The target is an SMI1/KNR4 family protein from Bacteroidales.

Target sequence: MEQSIPNLFEIVYSNVGGTKYNVEEQKYMDFIPGFLLIHIDEWISHYRKLAQITNNIYFPILCNYSSDYIAMNGLTGEICEIFHDEESIGVLFKDSNHFFKTLVANYKNNVYFLDDDGYLDYDEDKEYEVASQLNPDVAYWKI

Starting nanobody, numbered sequentially along its chain: DVQLQASGGGSVQAGGSLRLSCVASQNITRFYSMGWYRQVPGSQRERVALIRRLGRIYAGSVEGRFTISRDNAKNSIYLQMNNLKPEDSAVYYCRAKSEDEYWGQGTQVTVSS

A model of the two together, with the target as the first chain:
């Protein structure tokens, strides 16, 4: 199944620094800290894996090397975190618009930054502040 | 007022596995993140794995071999360490972060060749 996530791949070209690298360069491929953007050529494989893990329809967006996902719920449009070893699924954003607005705000407010070694890292206090401010109706961001 | 109790360290041969546990004295959903850091004598403490509100982060040297997980009902996080190597030998510390930062006491992991 090919799902329209219309500007996701355009955002990739402005924010992803690379192609496949040797092991030492894989960290530079993160789209956000800890997660890389799923390449369109690999999307079907991840979709099927995610369907097997969740036994539901989720459209994958981000993954790590441990088969954890940030994905869109195919029925609700909510953006969720899905861990390979947890049964519960966390709702992070009401929809893709809130997801992308939060990501853009994180970059604009220097929530994400390159550390001294060139890896993508983040400011924990700022990430919470931005996400909770932009997503007040999502319980996940309330402490 | 927040206490973190780390356990599960020990000695193992290369290729072996260990599982670290960290129990918090408070509900762990109050933290922005929790994670595992490690330190060898004479070096700075380095981040190994972190679980936060936007997923999990791993050091490149451990990704694919280590898995951080949580159990909110038990106020605990875990670090499953597989295919251990001698360079994984260190004192492992549990950390929790909200507005303040909290550290547990370390647990020693020793991997022999």
């Amino acid at each position: 199944m090919e799902q329209s996530i219309p500007n996701l791949f355009e955002i990739v070209y402005s924010n992803v620094g690379g192609t496949k690298y040797n092991v030492e360069e894989q960290k530079y491929m993160d789209f956000i800290p800890g997660f890389l953007l799923i390449h369109i050529d690999e999307w079907i494989s991840h979709y099927r894996k995610l369907a097997q893990i969740t036994n539901n329809i989720y459209f994958p967006i981000l993954c790590n090397y441990s088969s954890d996902y940030i994905a869109m719920n195919g029925l609700t449009g909510e953006i969720c975190e899905i861990f390979h070893d947890e049964e519960s699924i966390g709702v992070l954003f009401k929809d893709s618009n809130h997801f992308f607005k939060t990501l853009v705000a994180n970059y604009k407010n220097n929530v994400y930054f390159l550390d001294d070694d060139g890896y993508l890292d983040y400011d924990e206090d700022k990430e919470y502040e931005v996400a909770s401010q932009l997503n007040p109706d999502v319980a996940y961001w309330k402490i | 007022d927040v206490q973190l109790q780390a356990s599960g360290g020990g000695s193992v041969q290369a290729g072996g596995s260990l599982r670290l546990s960290c129990v918090a004295s408070q509900n762990i959903t109050r933290f922005y993140s929790m994670g595992w850091y490690r330190q060898v004598p004479g070096s700075q403490r380095e981040r190994v794995a972190l679980i936060r509100r936007l997923g999990r982060i791993y050091a490149g040297s451990v990704e694919g071999r280590f898995t951080i997980s949580r159990d909110n009902a038990k106020n605990s996080i875990y670090l499953q360490m597989n295919n251990l190597k001698p360079e994984d030998s260190a004192v492992y510390y549990c950390r929790a972060k909200s507005e303040d930062e909290y550290w547990g006491q370390g647990t020693q992991v020793t991997v022999s060749s």

All structures and binding changes here come from computed predictions rather than measurements.

## Candidate 1

The binder's Ile57 rests against target Pro33, Gly34 and Tyr122. What follows from swapping isoleucine 57 to leucine?

Predicted affinity is about the same, so the parent sequence stays. Leucine touches the same residues, probably because it is similarly sized and nonpolar.

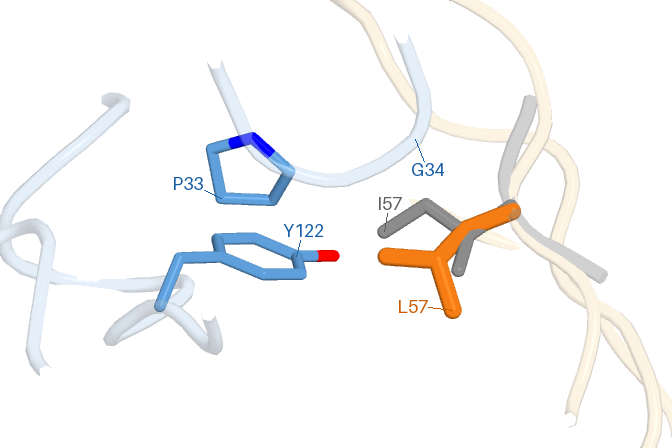
Isoleucine 57 to leucine beside Pro33, Gly34 and Tyr122, with the old side chain gray, the new orange and target residues blue. Each close-up shows one of several predicted models, with close polar atoms joined by dashes; some don't hold up in repeat predictions, and the text doesn't count them.

## Candidate 2

The binder's Tyr32 lies against target Asp125, Tyr128 and Ile143. How does tyrosine 32 to glutamate fare?

It ranks worse and is dropped. Glutamate loses that packing and puts a negative charge near Asp125, which likely repels it.

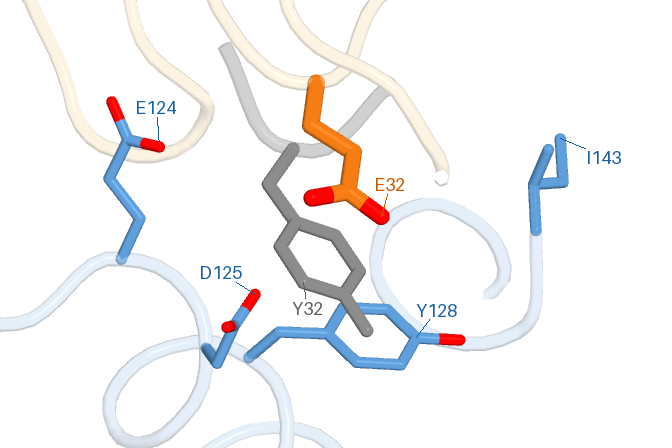
Tyrosine 32 to glutamate near target Asp125, Tyr128 and Ile143.

## Candidate 3

At that same patch, what about tyrosine 32 to isoleucine?

This candidate is predicted to bind more tightly and becomes the parent sequence. Isoleucine still touches target Tyr128 and Ile143 and trades Asp125 for Glu124. A compact, uncharged side chain may fit here more comfortably.

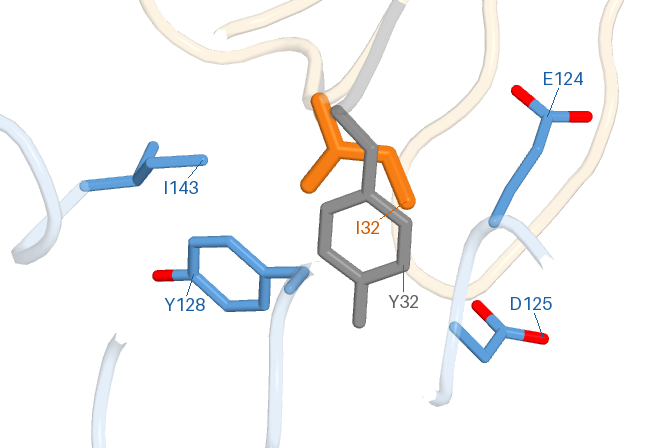
Tyrosine 32 to isoleucine near target Glu124, Asp125, Tyr128 and Ile143.

## Candidate 4

The binder's Leu54 nestles among target Phe93, Glu127 and Trp141, while its Gly55 grazes Phe35, Glu81 and Phe83. What do leucine 54 to arginine and glycine 55 to valine do together?

They rank far worse and are discarded. No reliable binding arrangement emerges, so contacts cannot explain why. Burying a charge or crowding glycine's space could be responsible.

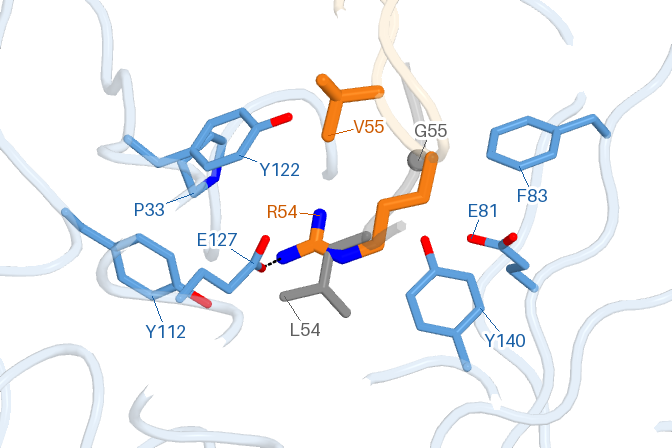
Leucine 54 to arginine and glycine 55 to valine, with target Glu81, Phe83 and Glu127.

## Candidate 5

The binder's Arg52 hydrogen-bonds to the backbone of target Pro33, leans on Tyr122 and forms a salt bridge with Glu127. How does arginine 52 to proline compare?

Predicted affinity is lower, and arginine stays. Proline keeps only the Tyr122 contact, and the binder's Leu54 loses target Glu127 and Trp141. Missing polar bonds and a reshaped loop probably both contribute.

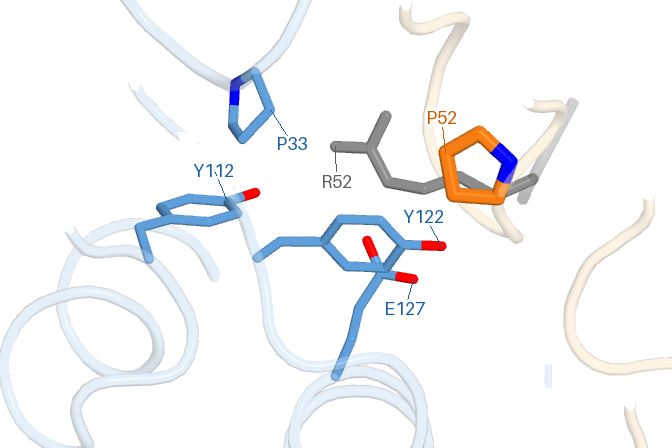
Arginine 52 to proline near target Pro33, Tyr122 and Glu127.

## Candidate 6

The binder's Leu54 meets target Phe93, Glu127 and Trp141, and its Lys97 pairs with Asp125. What comes of leucine 54 to phenylalanine plus lysine 97 to arginine?

The pair is predicted to diminish binding sharply and is dropped. Yet phenylalanine adds target Ile32, Ile70 and Leu92, while arginine keeps the salt bridge and reaches Glu124. These contacts do not explain the decline, though the ring might crowd its pocket.

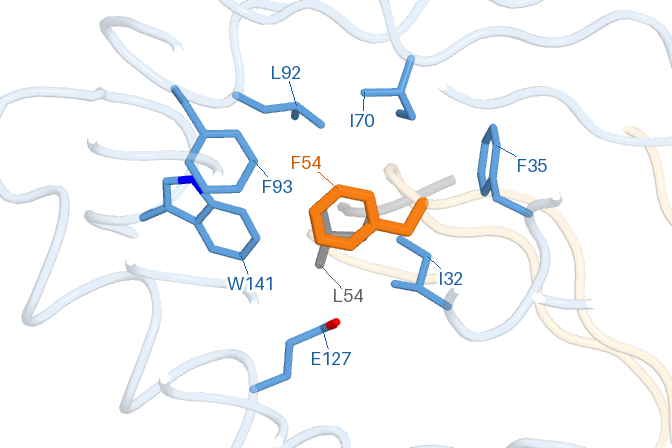
Leucine 54 to phenylalanine among target Ile70, Leu92, Phe93 and Trp141.

## Candidate 7

In that pocket of target Phe93, Glu127 and Trp141, what does leucine 54 to isoleucine do?

The ranking hardly moves, so the parent sequence stands. Isoleucine gives up Phe93, while the binder's Gly55 gains a backbone hydrogen bond to target Glu81. The changes may offset each other.

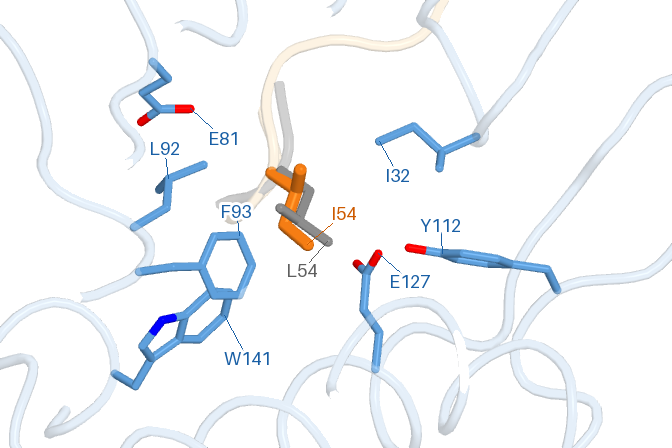
Leucine 54 to isoleucine among target Glu81, Phe93, Glu127 and Trp141.

## Candidate 8

The binder's Gly55 only brushes target Phe35, Glu81 and Phe83, and its Tyr58 skims Ser66. How do glycine 55 to glutamate and tyrosine 58 to aspartate fare?

Predicted affinity is much lower, and neither is kept. The binder cannot be placed with confidence, leaving the cause uncertain. Added negative charge plausibly suits this acidic surface poorly.

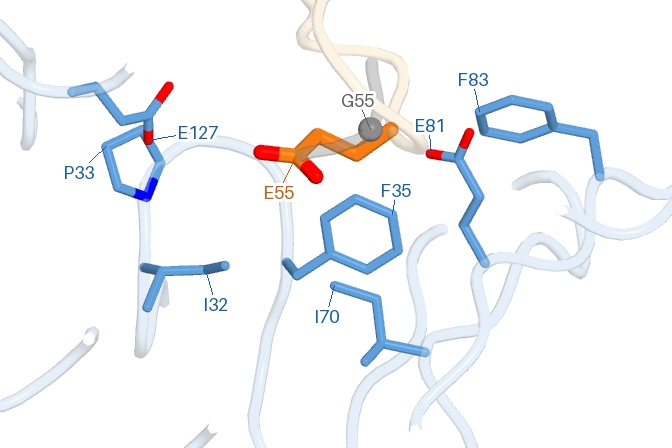
Glycine 55 to glutamate, overlaid on the parent sequence's pose, near target Phe35, Glu81 and Phe83.

## Candidate 9

The binder's Leu54 contacts target Phe93, Glu127 and Trp141, and its Ile57 now touches Pro33 and Tyr122. What happens when leucine 54 to isoleucine joins isoleucine 57 to leucine?

Together they are predicted to boost binding, and both enter the parent sequence. Ile54 keeps Glu127 and Trp141, and Leu57 keeps Pro33. The binder's Gly55 hydrogen-bonds to target Glu81, and its Arg52 settles against Pro33. Each swap is about neutral when tried alone, and these new contacts also appear with Ile54 alone, so a subtle joint adjustment of the loop is only a guess.

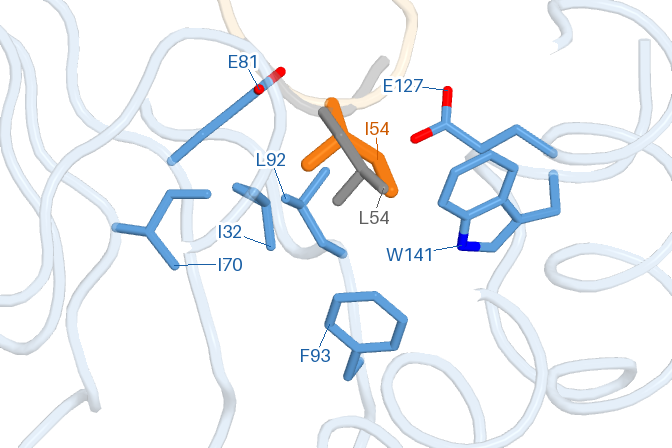
Leucine 54 to isoleucine with target Glu81, Glu127 and Trp141.

## Candidate 10

The binder's Ile54 sits against target Glu127 and Trp141, and its Lys97 bridges to Asp125. What about isoleucine 54 to phenylalanine with lysine 97 to leucine?

This candidate ranks far worse and is set aside. Its modelled placement is too uncertain to read contacts from. Leucine cannot form a salt bridge and phenylalanine may be too bulky, but their effects cannot be separated.

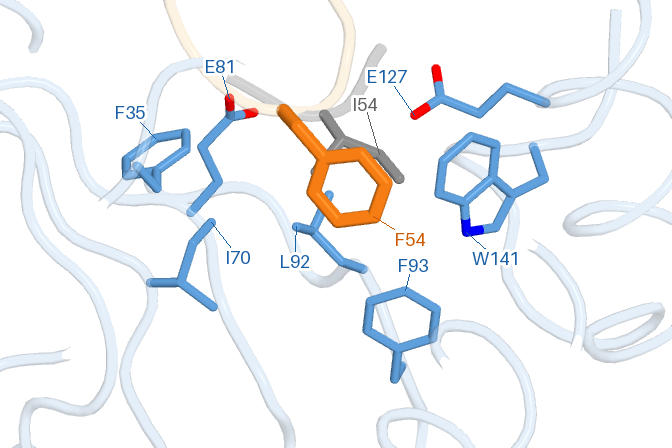
Isoleucine 54 to phenylalanine near target Phe93, Glu127 and Trp141.

## Candidate 11

The binder's Arg56 lies on target Phe83 and pairs with Asp85 and Glu86, while its Lys97 pairs with Asp125. What results from arginine 56 to lysine plus lysine 97 to arginine?

Predicted binding is essentially unchanged, and the parent sequence remains. Lys56 keeps Phe83 and Asp85 but exchanges Glu86 for target Asp68, and Arg97 bridges to Glu124 as well as Asp125. Preserving positive charge probably matters most.

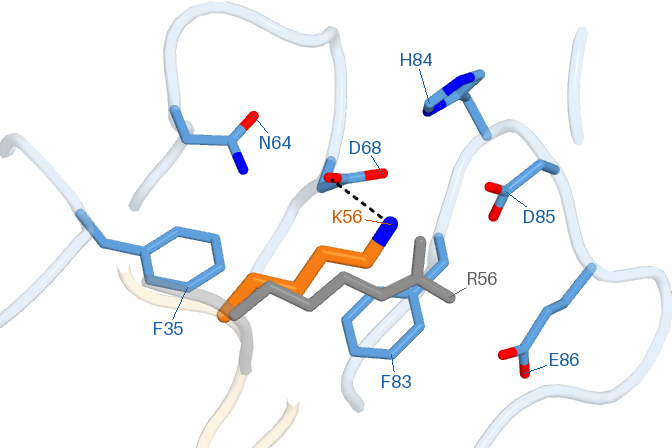
Arginine 56 to lysine near target Asp68, Phe83, Asp85 and Glu86.

## Candidate 12

The binder's Leu57 presses against target Pro33. What is the effect of leucine 57 to serine?

The candidate is predicted to bind far more weakly, so leucine stays. Serine scarcely reaches target Gly34, and the binder's Leu50 loses target Tyr122. A larger nonpolar side chain seems to hold this patch together.

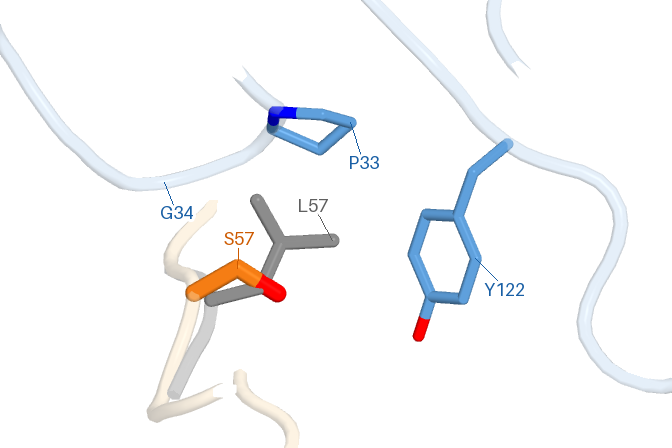
Leucine 57 to serine beside target Pro33, Gly34 and Tyr122.

## Candidate 13

The binder's Ile32 touches target Glu124 and Tyr128, while its Arg52 hydrogen-bonds to Pro33 and Tyr122 and pairs with Glu127. How do isoleucine 32 to lysine and arginine 52 to tyrosine perform?

They rank much worse and are not kept. Lys32 retains Tyr128 and bridges to target Asp125. Tyr52 keeps the Pro33 backbone bond but lacks the Tyr122 hydrogen bond and Glu127 salt bridge. Those losses may outweigh the gain, though neither swap is isolated.

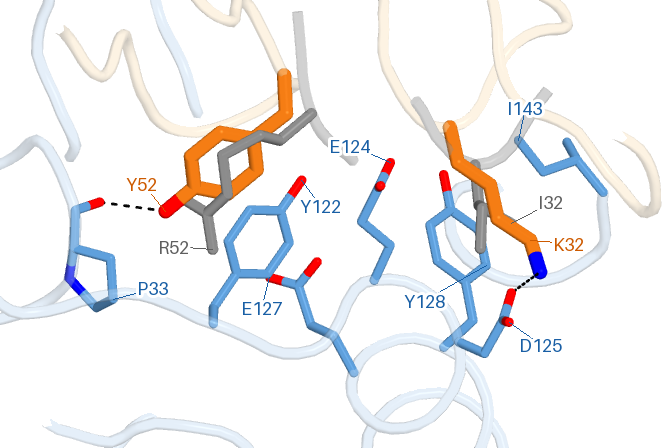
Arginine 52 to tyrosine and isoleucine 32 to lysine, with target Pro33, Asp125, Glu127 and Tyr128.

## Candidate 14

The binder's Lys97 forms a salt bridge with target Asp125. Where does lysine 97 to tryptophan lead?

Predicted affinity is far lower, and lysine is retained. Tryptophan lies against target Glu124 and Asp125 without balancing their charge, suggesting that packing cannot replace the salt bridge.

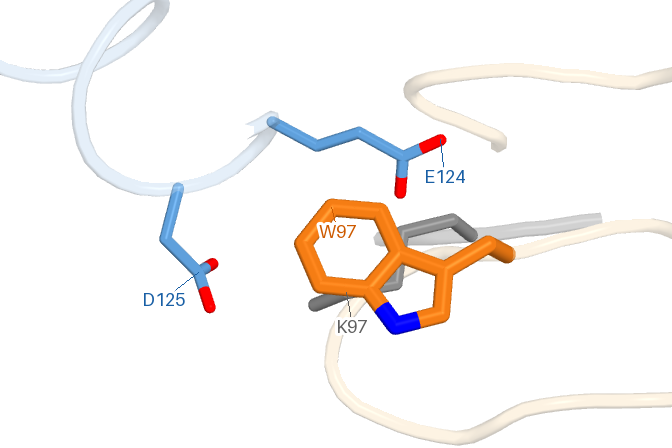
Lysine 97 to tryptophan beside target Glu124 and Asp125.

## Candidate 15

The binder's Leu50 rests on target Tyr122, and its Arg52 engages Pro33, Tyr122 and Glu127. What do leucine 50 to phenylalanine and arginine 52 to leucine bring?

They are predicted to diminish binding greatly and are dropped. Phe50 finds no consistent partner, and Leu52 touches only Tyr122. Losing arginine's polar bonds is a likely cost, though phenylalanine may contribute.

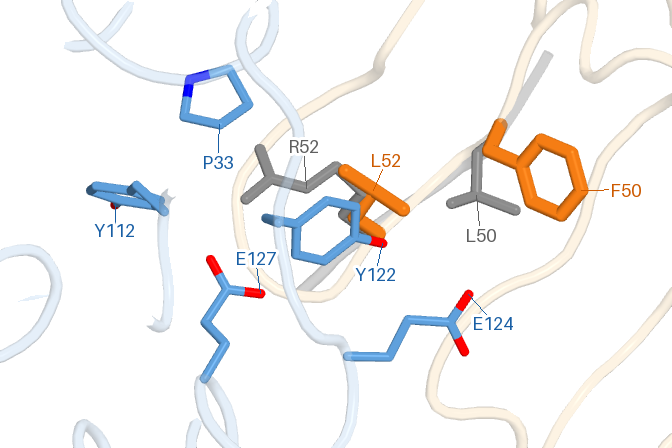
Arginine 52 to leucine and leucine 50 to phenylalanine near target Pro33, Tyr122 and Glu127.

## What the predictions favor

Candidate 9 is the best overall and ranks far better than the start, with a confidently predicted interface. It carries tyrosine 32 to isoleucine, leucine 54 to isoleucine and isoleucine 57 to leucine.

Final sequence: DVQLQASGGGSVQAGGSLRLSCVASQNITRFISMGWYRQVPGSQRERVALIRRIGRLYAGSVEGRFTISRDNAKNSIYLQMNNLKPEDSAVYYCRAKSEDEYWGQGTQVTVSS

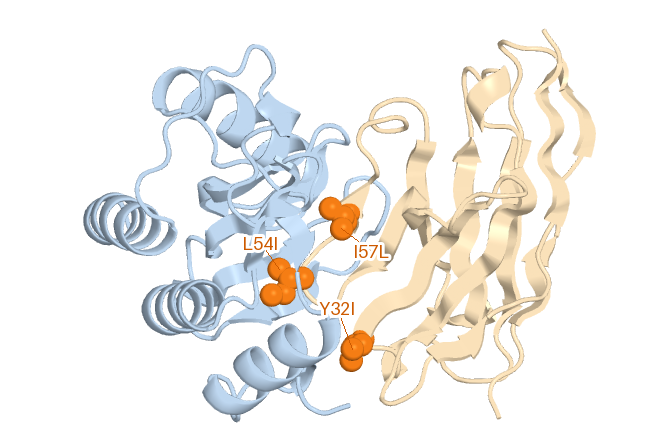
The whole final complex, with the target pale blue, the binder pale orange and side chains that differ from the start as orange spheres.

The predictions favor positive binder side chains facing the target's acidic ones: arginine at 52 for Glu127, and arginine or lysine at 56 for Asp85 and at 97 for Asp125. The binder's Arg47, Arg70 and Arg95 add salt bridges, and its Arg53 lies against target Tyr140 and Trp141, though these positions are untested.

They also favor medium-sized nonpolar residues on the binder: Ile32 against target Tyr128, Leu50 against Tyr122, and the combination of Ile54 against Trp141 with Leu57 against Pro33.

Single swaps argue against glutamate at binder position 32, proline at 52, serine at 57 and tryptophan at 97. Paired swaps suggest, less firmly, keeping glycine at 55 and avoiding phenylalanine or arginine at 54.